Side-chain replacements in an antibody Fv against a Nocardia DUF1918 protein

The target is a DUF1918 domain-containing protein from Nocardia, possibly a single domain of it: MSEFYVDEIFPVSFRPTPFLVGRAIGDFVIGQHVELRKRDGASYQGVLESVDFHKSPSGQYSFVFSEGVSLRAEPGDVIYSIPADNGVGK

The starting binder is an antibody Fv, with heavy-chain and light-chain variable domains: VH: EVQLVESGAEVKKPGSSVKVSCKASGDTSTELNISWVRQAPGQGLEWMGGILGNNVVRNYAQKFQGRVTITADESTSTAYMELSSLRSEDTAVYYCARIALLEIAPGTYTYALDVWGQGTTVTVSS VL: QSALTQPASVSGSLGQSVTISCTGSSSDVGDGAGFSWYQQHPGKAPNLMIYDTNRASGVSNRFSGSKSGNTASLTISGLQAEDEADYYCSSGLDRLYMVFGGGTKLTVL

Here is the predicted structure of the unmutated complex.
């Protein structure tokens, strides 16, 4: 299970959703399904849509997640990878 | 200053797999950011996939999804591309190239492939 | 997936200028990803020449890149015999995804 720890939200005017700057544990693949788990027990599913070239201090990456996740994420949140249901056979 | 050296040529049978290595040398204090591009004889360049942050993020061209795996070994500064279920159409030169973040205006950047390996010839013959 | 369209070949005489075009969809050209240009001599790896409209380190100022609408252009002035090569445009890498044009063979007459 891969985890993305959100450190900063960085809005940009030419994108509908912000860049989430954070730290990754494990690995990710573009198009991977993810879940944001909030402290109150709410969860939101989405997709890792892209990586941007906003470079930050060592160990941080700029990820773009789909609207359902990126519009609800806050600094301190963790976004988790979701195992593929249909990809199990390989 | 940075150089990419790929593993040697390979001759493979249909249905087998190949794993090409790409070792970075020179100023290698930064993470591995590598793209893989192939070129069949007499054909153009074809992007296969890439990896950022050593092993943090991967993407693959849809044509190769399910057959290609790109990995990196941070301790040896080496990236790998493995292509499975080989067919004769996979006969090509396989290049690795470094993905660089290049400034085009103050605060504005783009990526490009600024350093290329010498290429690895893979021949798939029945 | 969107394709980048380049002419299959162009030619020019020593000392002249040539321009190689690369046309994509508005999402390929105007997406902020920028275009890049690569030169490839026979039997050699490609070499980065232009990223967006900037020359790569060590590239002669005879090479220039421009972009207008959905079209990127590589212009080579003062043609020399060594410029005879294949030239590829590319787009999309900043999403960890890349598309190459079909390539243009430049012949120096």
């Amino acid at each position: 299970m891969s985890e993305f720890y959100v450190d900063e939200i960085f809005p940009v005017s030419f994108r509908p959703t912000p860049f989430l700057v954070g730290r990754a544990i494990g690995d990710f693949v573009i198009g991977q399904h993810v879940e944001l788990r909030k402290r109150d027990g709410a969860s939101y599913q989405g997709v890792l849509e892209s990586v941007d070239f906003h470079k930050s201090p060592s160990g941080q990456y700029s990820f773009v997640f789909s609207e359902g996740v990126s519009l609800r994420a806050e600094p301190g949140d963790v976004i988790y990878s979701i195992p593929a249901d249909n990809g199990v056979g390989k | 200053e940075v150089q990419l050296v790929e593993s040697g040529a390979e001759v493979k049978k249909p249905g087998s797999s190949v794993k090409v290595s790409c070792k970075a040398s020179g100023d290698t204090s930064t993470e591995l950011n590598i793209s893989w591009v192939r070129q069949a004889p007499g054909q153009g360049l074809e992007w296969m996939g890439g990896i950022l942050g050593n092993n943090v993020v991967r993407n693959y061209a849809q044509k190769f999804q399910g057959r290609v795996t790109i990995t990196a070994d941070e301790s040896t500064s080496t990236a790998y591309m493995e292509l499975s279920s080989l067919r004769s159409e996979d006969t090509a030169v396989y290049y690795c190239a470094r993905i660089a973040l290049l400034e085009i205006a103050p605060g504005t950047y783009t990526y490009a492939l600024d350093v290329w390996g010498q290429g690895t010839t893979v021949t798939v013959s029945s | 997936q969107s394709a980048l369209t380049q002419p299959a070949s162009v030619s020019g005489s020593l000392g002249q200028s040539v321009t190689i075009s690369c046309t994509g969809s508005s999402s390929d050209v105007g997406d902020g990803a920028g275009f890049s240009w690569y030169q490839q001599h026979p039997g050699k790896a490609p070499n980065l020449m232009i990223y967006d409209t900037n020359r790569a380190s060590g590239v002669s100022n005879r090479f220039s890149g421009s972009k207008s609408g959905n079209t990127a252009s590589l212009t080579i002035s003062g043609l020399q015999a060594e410029d005879e090569a294949d030239y590829y445009c590319s787009s999309g890498l900043d999403r960890l995804y890349m598309v190459f044009g079909g390539g243009t063979k430049l012949t120096v007459l």

Residues are numbered sequentially along each chain. All structures and outcomes are computed rather than measured, with each change in binding reflecting a model's assessment of the predicted interface.

The site on the target combines hydrophobic and aromatic residues (Ile30, Val51, Phe53, Tyr61 and Phe63) with charged loop residues, including Asp27 and Lys55. In CDR-H2, heavy-chain Val56 and Arg58 hydrogen-bond to the target backbone, and Val57 between them rests on the hydrophobic patch. CDR-H3 meets target Phe53, while CDR-H1 reaches target Lys55 and Tyr61. Each variant is built on and compared with the reference, the best design so far, which is initially the starting Fv.

Introducing heavy-chain Gly53Ser + Asn55Ile decreases predicted affinity. In the reference, these CDR-H2 residues only graze target Tyr61 and Asp27, respectively. The variant cannot be placed reliably on the target, so its contacts offer no explanation. The loop may need backbone conformations that glycine and asparagine adopt more easily than other residues.

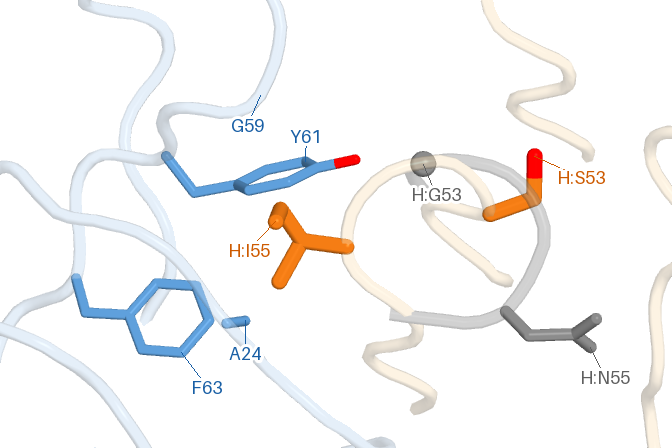
Heavy-chain Gly53Ser + Asn55Ile laid onto the reference pose near target Ala24, Gly59, Tyr61 and Phe63, with old side chains gray, new ones orange and target residues blue. The close-ups each come from a single predicted structure, whose polar contacts are dashed; the discussion ignores those that don't recur across predictions.

Heavy-chain Leu52Val + Tyr111Gln is predicted to be a roughly neutral change. In CDR-H2, leucine lies against target Val51, whereas valine meets target Phe53. In CDR-H3, glutamine keeps the tyrosine's contact with that phenylalanine, suggesting that an aromatic partner is unnecessary here. Neither replacement is kept.

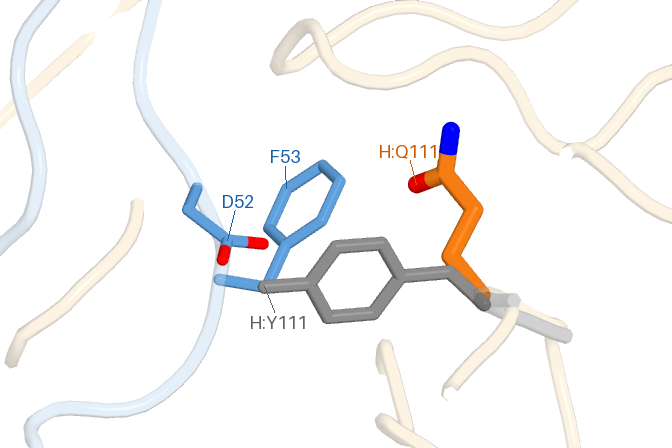
Heavy-chain Tyr111Gln beside target Asp52 and Phe53.

For heavy-chain Glu31Met + Val56His, the model indicates impaired binding. Glu31 in CDR-H1 forms a salt bridge with target Lys55 and a hydrogen bond with target Tyr61, whose side chain also supports Val56. No dependable pose emerges for the variant. Methionine cannot reproduce those polar contacts, and histidine may fit poorly in the valine's place, so either could be responsible.

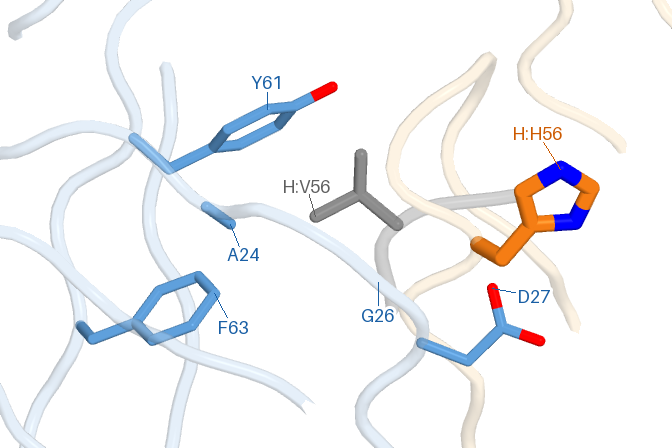
Heavy-chain Val56His among target Ala24, Gly26, Asp27, Tyr61 and Phe63.

In predicted binding, the heavy-chain Arg58Ala + light-chain Asp94Leu variant is impaired. Alanine removes the side chain that forms a salt bridge with target Asp27, whereas Asp94 in CDR-L3 only brushes target Val51, Asp52 and Phe53. The salt bridge seems the likelier loss, although the new pose is uncertain and the two effects cannot be separated.

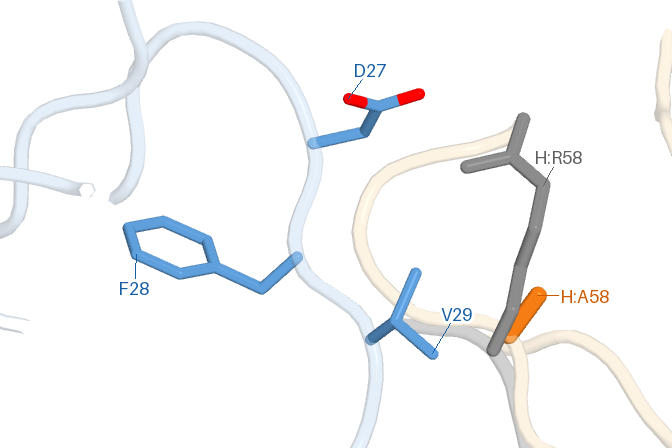
Heavy-chain Arg58Ala laid onto the reference pose beside target Asp27, Phe28 and Val29.

Introducing heavy-chain Val57Ala + Leu101Asn lowers the expected affinity. Val57 nestles against target Ile30, Val51 and Phe63, and Leu101 in CDR-H3 lies against target Phe53. Shrinking one and making the other polar plausibly buries less hydrophobic surface, though the model finds no convincing arrangement in which to check this.

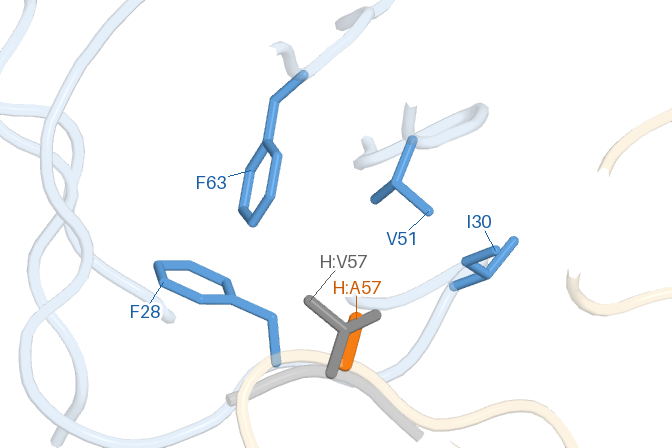
Heavy-chain Val57Ala with target Phe28, Ile30, Val51 and Phe63.

Heavy-chain Arg58Glu + Tyr109Trp is predicted to give a worse binder. Tyr109 in CDR-H3 has no consistent target contact in the reference, and the variant's pose is unresolved. Glutamate would turn the attraction to target Asp27 into repulsion. Both variants lacking Arg58 thus point toward a positive charge here, although neither isolates it.

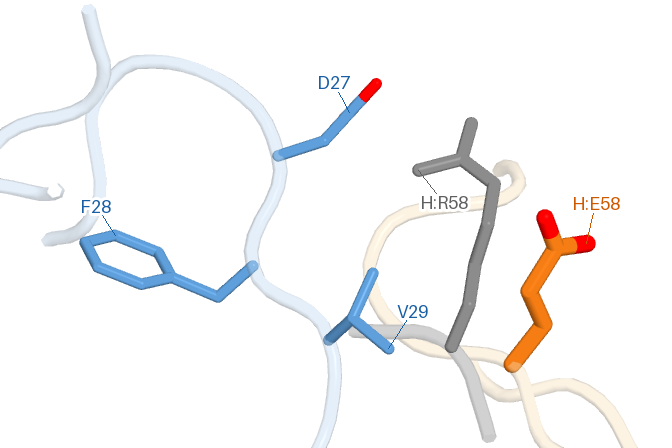
Heavy-chain Arg58Glu near target Asp27, Phe28 and Val29.

For heavy-chain Leu52Trp + light-chain Arg95Glu, the model indicates essentially unaltered binding. Tryptophan trades the leucine's contact with target Val51 for one with Phe53. In CDR-L3, arginine only skims target Val51, while glutamate lies against target Asp52 and Phe53. The added packing may offset the repulsion between the two acids. The starting Fv remains the reference.

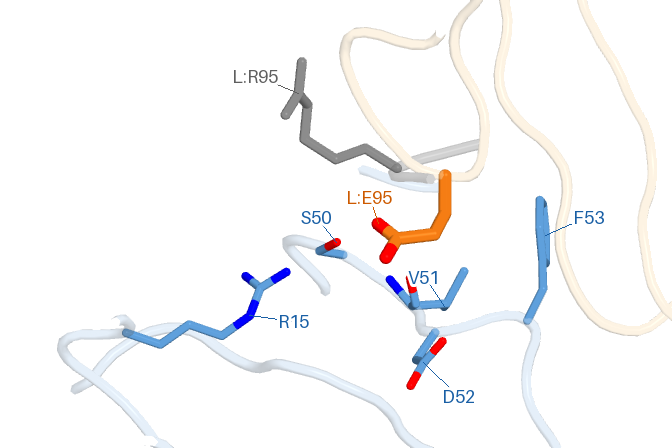
Light-chain Arg95Glu with target Arg15, Ser50, Val51, Asp52 and Phe53.

In computed binding, the heavy-chain Glu31Asp + Tyr111Ala variant is improved, and it becomes the reference. The contacts do not explain the gain. The shorter aspartate loses the salt bridge to target Lys55 and the hydrogen bond to Tyr61, alanine scarcely reaches target Phe53, and light-chain Arg95 now sits near the like charge of target Arg15. Removing the bulky tyrosine might let the surfaces settle together differently.

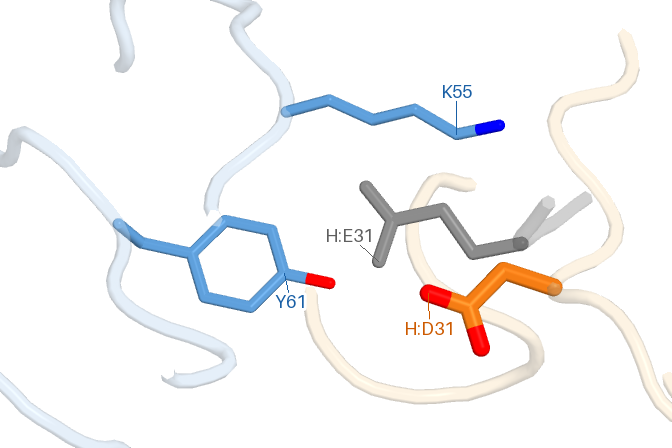
Heavy-chain Glu31Asp beside target Lys55 and Tyr61.

Introducing light-chain Gly30Asp + Asp94Ser increases predicted affinity, and both replacements are carried forward. In CDR-L1, aspartate lightly touches target Phe14 where glycine had no regular contact. Serine retains the backbone hydrogen bond to target Phe53 that Asp94 makes in the reference. Such small differences leave the cause unclear.

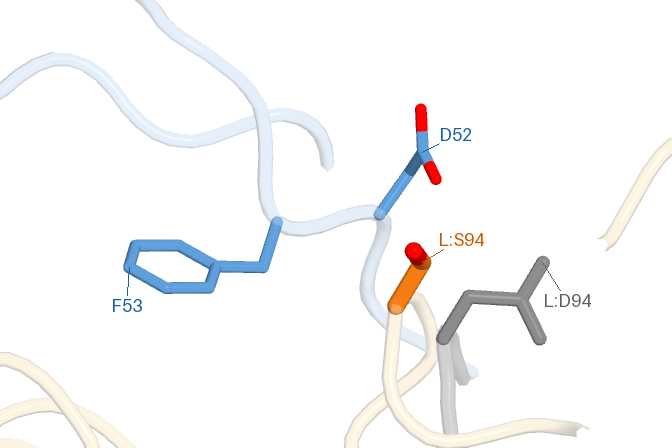
Light-chain Asp94Ser beside target Asp52 and Phe53.

Heavy-chain Asp31Glu + light-chain Gly92Ala is predicted to give a better binder and becomes the reference. Glutamate, longer by a methylene group, again rests on target Tyr61 and hydrogen-bonds to it. In CDR-L3, alanine reaches target Phe53 where glycine made no lasting contact. That ring also gains heavy-chain Ala111 and light-chain Ala33 as partners, while losing heavy-chain Leu52 and Ile99. The restored hydrogen bond, the lining of methyl groups, or both may account for the gain.

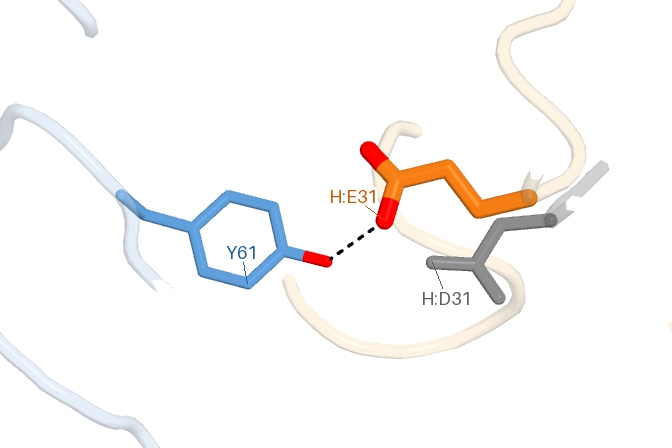
Heavy-chain Asp31Glu beside target Tyr61.

For heavy-chain Val57Leu + light-chain Leu93Tyr, the model indicates severely impaired binding. Leucine keeps the valine's contacts with target Phe28, Ile30, Val51 and Phe63 and adds Val29, while light-chain position 93 hardly touches target Phe53 in either form. No lost contact explains the result. Taken with the earlier alanine variant, it suggests that the patch suits the size and branching of valine.

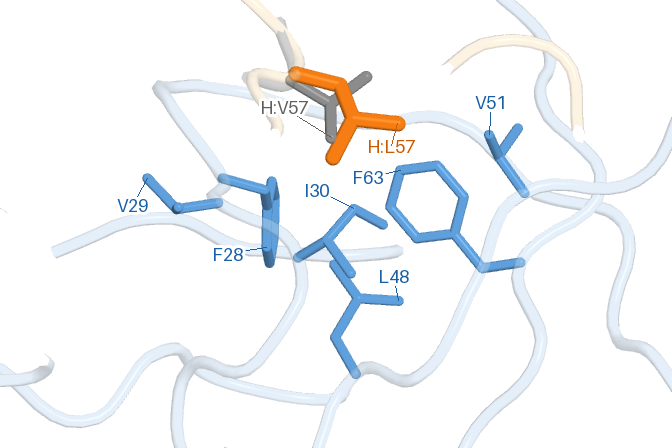
Heavy-chain Val57Leu among target Phe28, Val29, Ile30, Leu48, Val51 and Phe63.

In predicted binding, the light-chain Ser94Arg + Arg95Tyr variant is greatly impaired. The serine makes only glancing contacts in this reference, and Arg94 gains a salt bridge with target Asp52 and a backbone hydrogen bond with Phe53. However, Tyr95 lies against target Asp52, giving up the packing and backbone hydrogen bond that Arg95 makes with target Val51. Light-chain Ala33 and Ala92 also lose target Phe53. These losses apparently outweigh the new bonds.

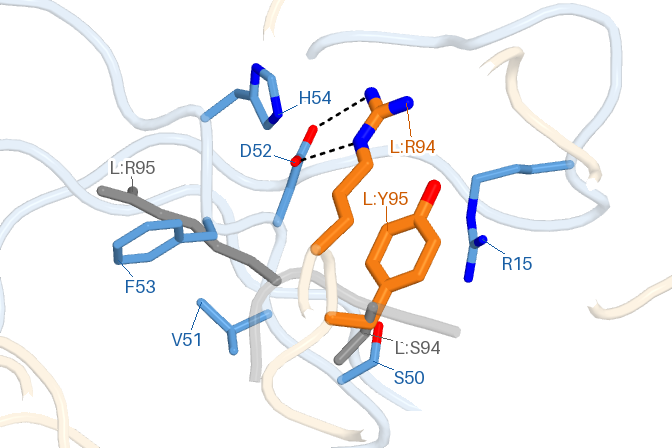
Light-chain Ser94Arg + Arg95Tyr with target Arg15 and Ser50 through His54.

Introducing light-chain Leu93Pro + Ser94Asp leaves predicted affinity about the same, and the reference stands. Proline, like leucine, only grazes target Phe53. Aspartate settles against target Ser50, while light-chain Ala92 loses its contact with target Phe53. This tolerance suggests that neither that contact nor the serine is essential.

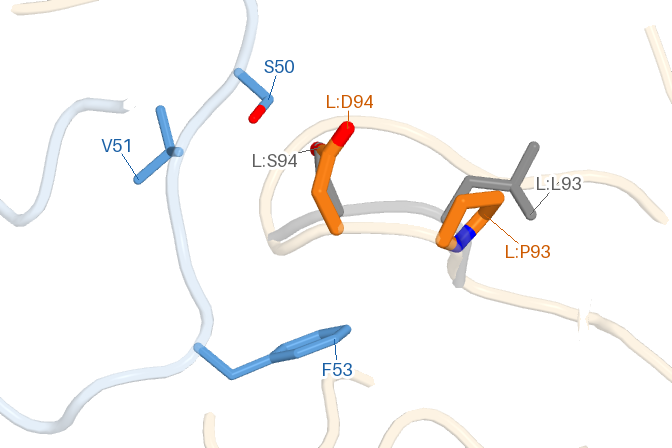
Light-chain Leu93Pro + Ser94Asp near target Ser50, Val51 and Phe53.

Heavy-chain Gly53Arg + Ala111Trp is predicted to give a much worse binder. Arginine, like glycine, only brushes target Tyr61, and tryptophan keeps the alanine's contact with target Phe53. Yet the Fv shifts: heavy-chain Glu31 loses its hydrogen bond to target Tyr61, and heavy-chain Leu52 and Val57 part from target Val51 and Phe28, respectively. Added bulk at either position could cause the displacement.

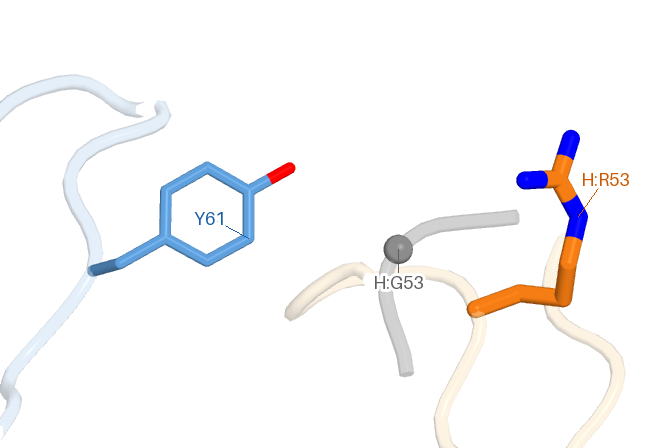
Heavy-chain Gly53Arg beside target Tyr61.

For heavy-chain Leu52Val + light-chain Ala92Ser, the model indicates strongly impaired binding. Valine gives up target Val51 and merely skims Tyr61. Serine still meets target Phe53, but light-chain Ala33 no longer does, and heavy-chain Val57 and Leu101 lose target Val51 and Lys55, respectively. Leu52Val was tolerated in an earlier pairing, so the cause may be a hydroxyl beside the aromatic ring, or a greater need for leucine in this reference.

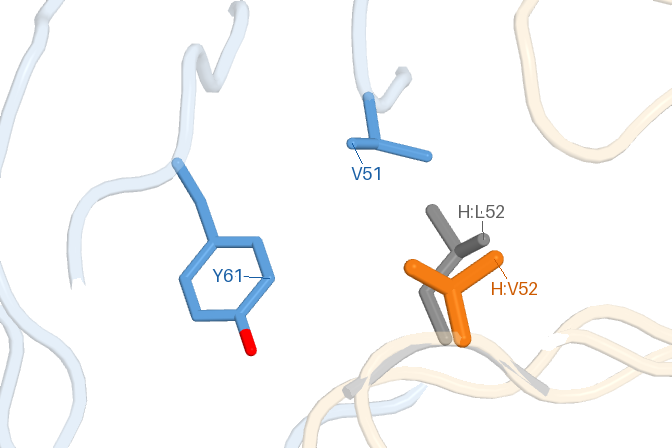
Heavy-chain Leu52Val with target Val51 and Tyr61.

The best design carries heavy-chain Tyr111Ala and light-chain Gly30Asp + Gly92Ala + Asp94Ser, with heavy-chain Glu31 restored, and is predicted to bind far better than the starting Fv, with a confidently modelled interface.

Its sequence is: VH: EVQLVESGAEVKKPGSSVKVSCKASGDTSTELNISWVRQAPGQGLEWMGGILGNNVVRNYAQKFQGRVTITADESTSTAYMELSSLRSEDTAVYYCARIALLEIAPGTYTAALDVWGQGTTVTVSS VL: QSALTQPASVSGSLGQSVTISCTGSSSDVDDGAGFSWYQQHPGKAPNLMIYDTNRASGVSNRFSGSKSGNTASLTISGLQAEDEADYYCSSALSRLYMVFGGGTKLTVL

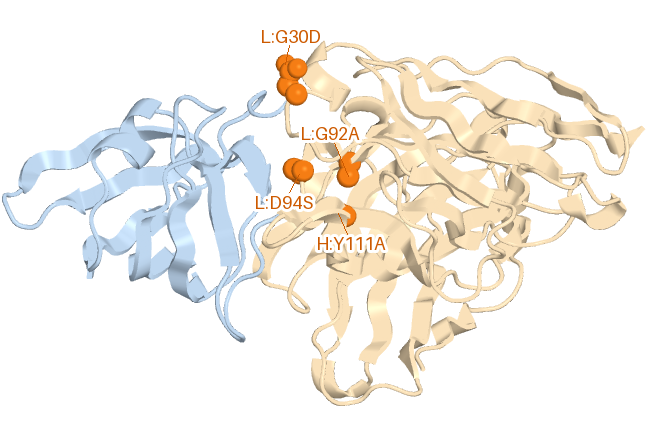
The whole final complex, with the target pale blue, the binder pale orange and side chains that differ from the start as orange spheres.

Because every variant pairs two replacements, preferences at single positions remain inferences. The predictions favor a CDR-H2 that hydrogen-bonds to the backbone of target Phe28 and Ile30, with a compact valine at heavy-chain 57 on the hydrophobic patch and a positive arginine at heavy-chain 58 facing target Asp27. They favor heavy-chain Glu31 reaching target Tyr61, and heavy-chain Leu52 and light-chain Arg95 holding target Val51. Around target Phe53, they favor heavy-chain Leu101 together with small nonpolar side chains at heavy-chain 111 and light-chain 33 and 92. They disfavor variants that resize heavy-chain Val57, remove the charge of heavy-chain Arg58, enlarge heavy-chain Gly53, or gain a salt bridge at the expense of the contacts with target Val51 and Phe53.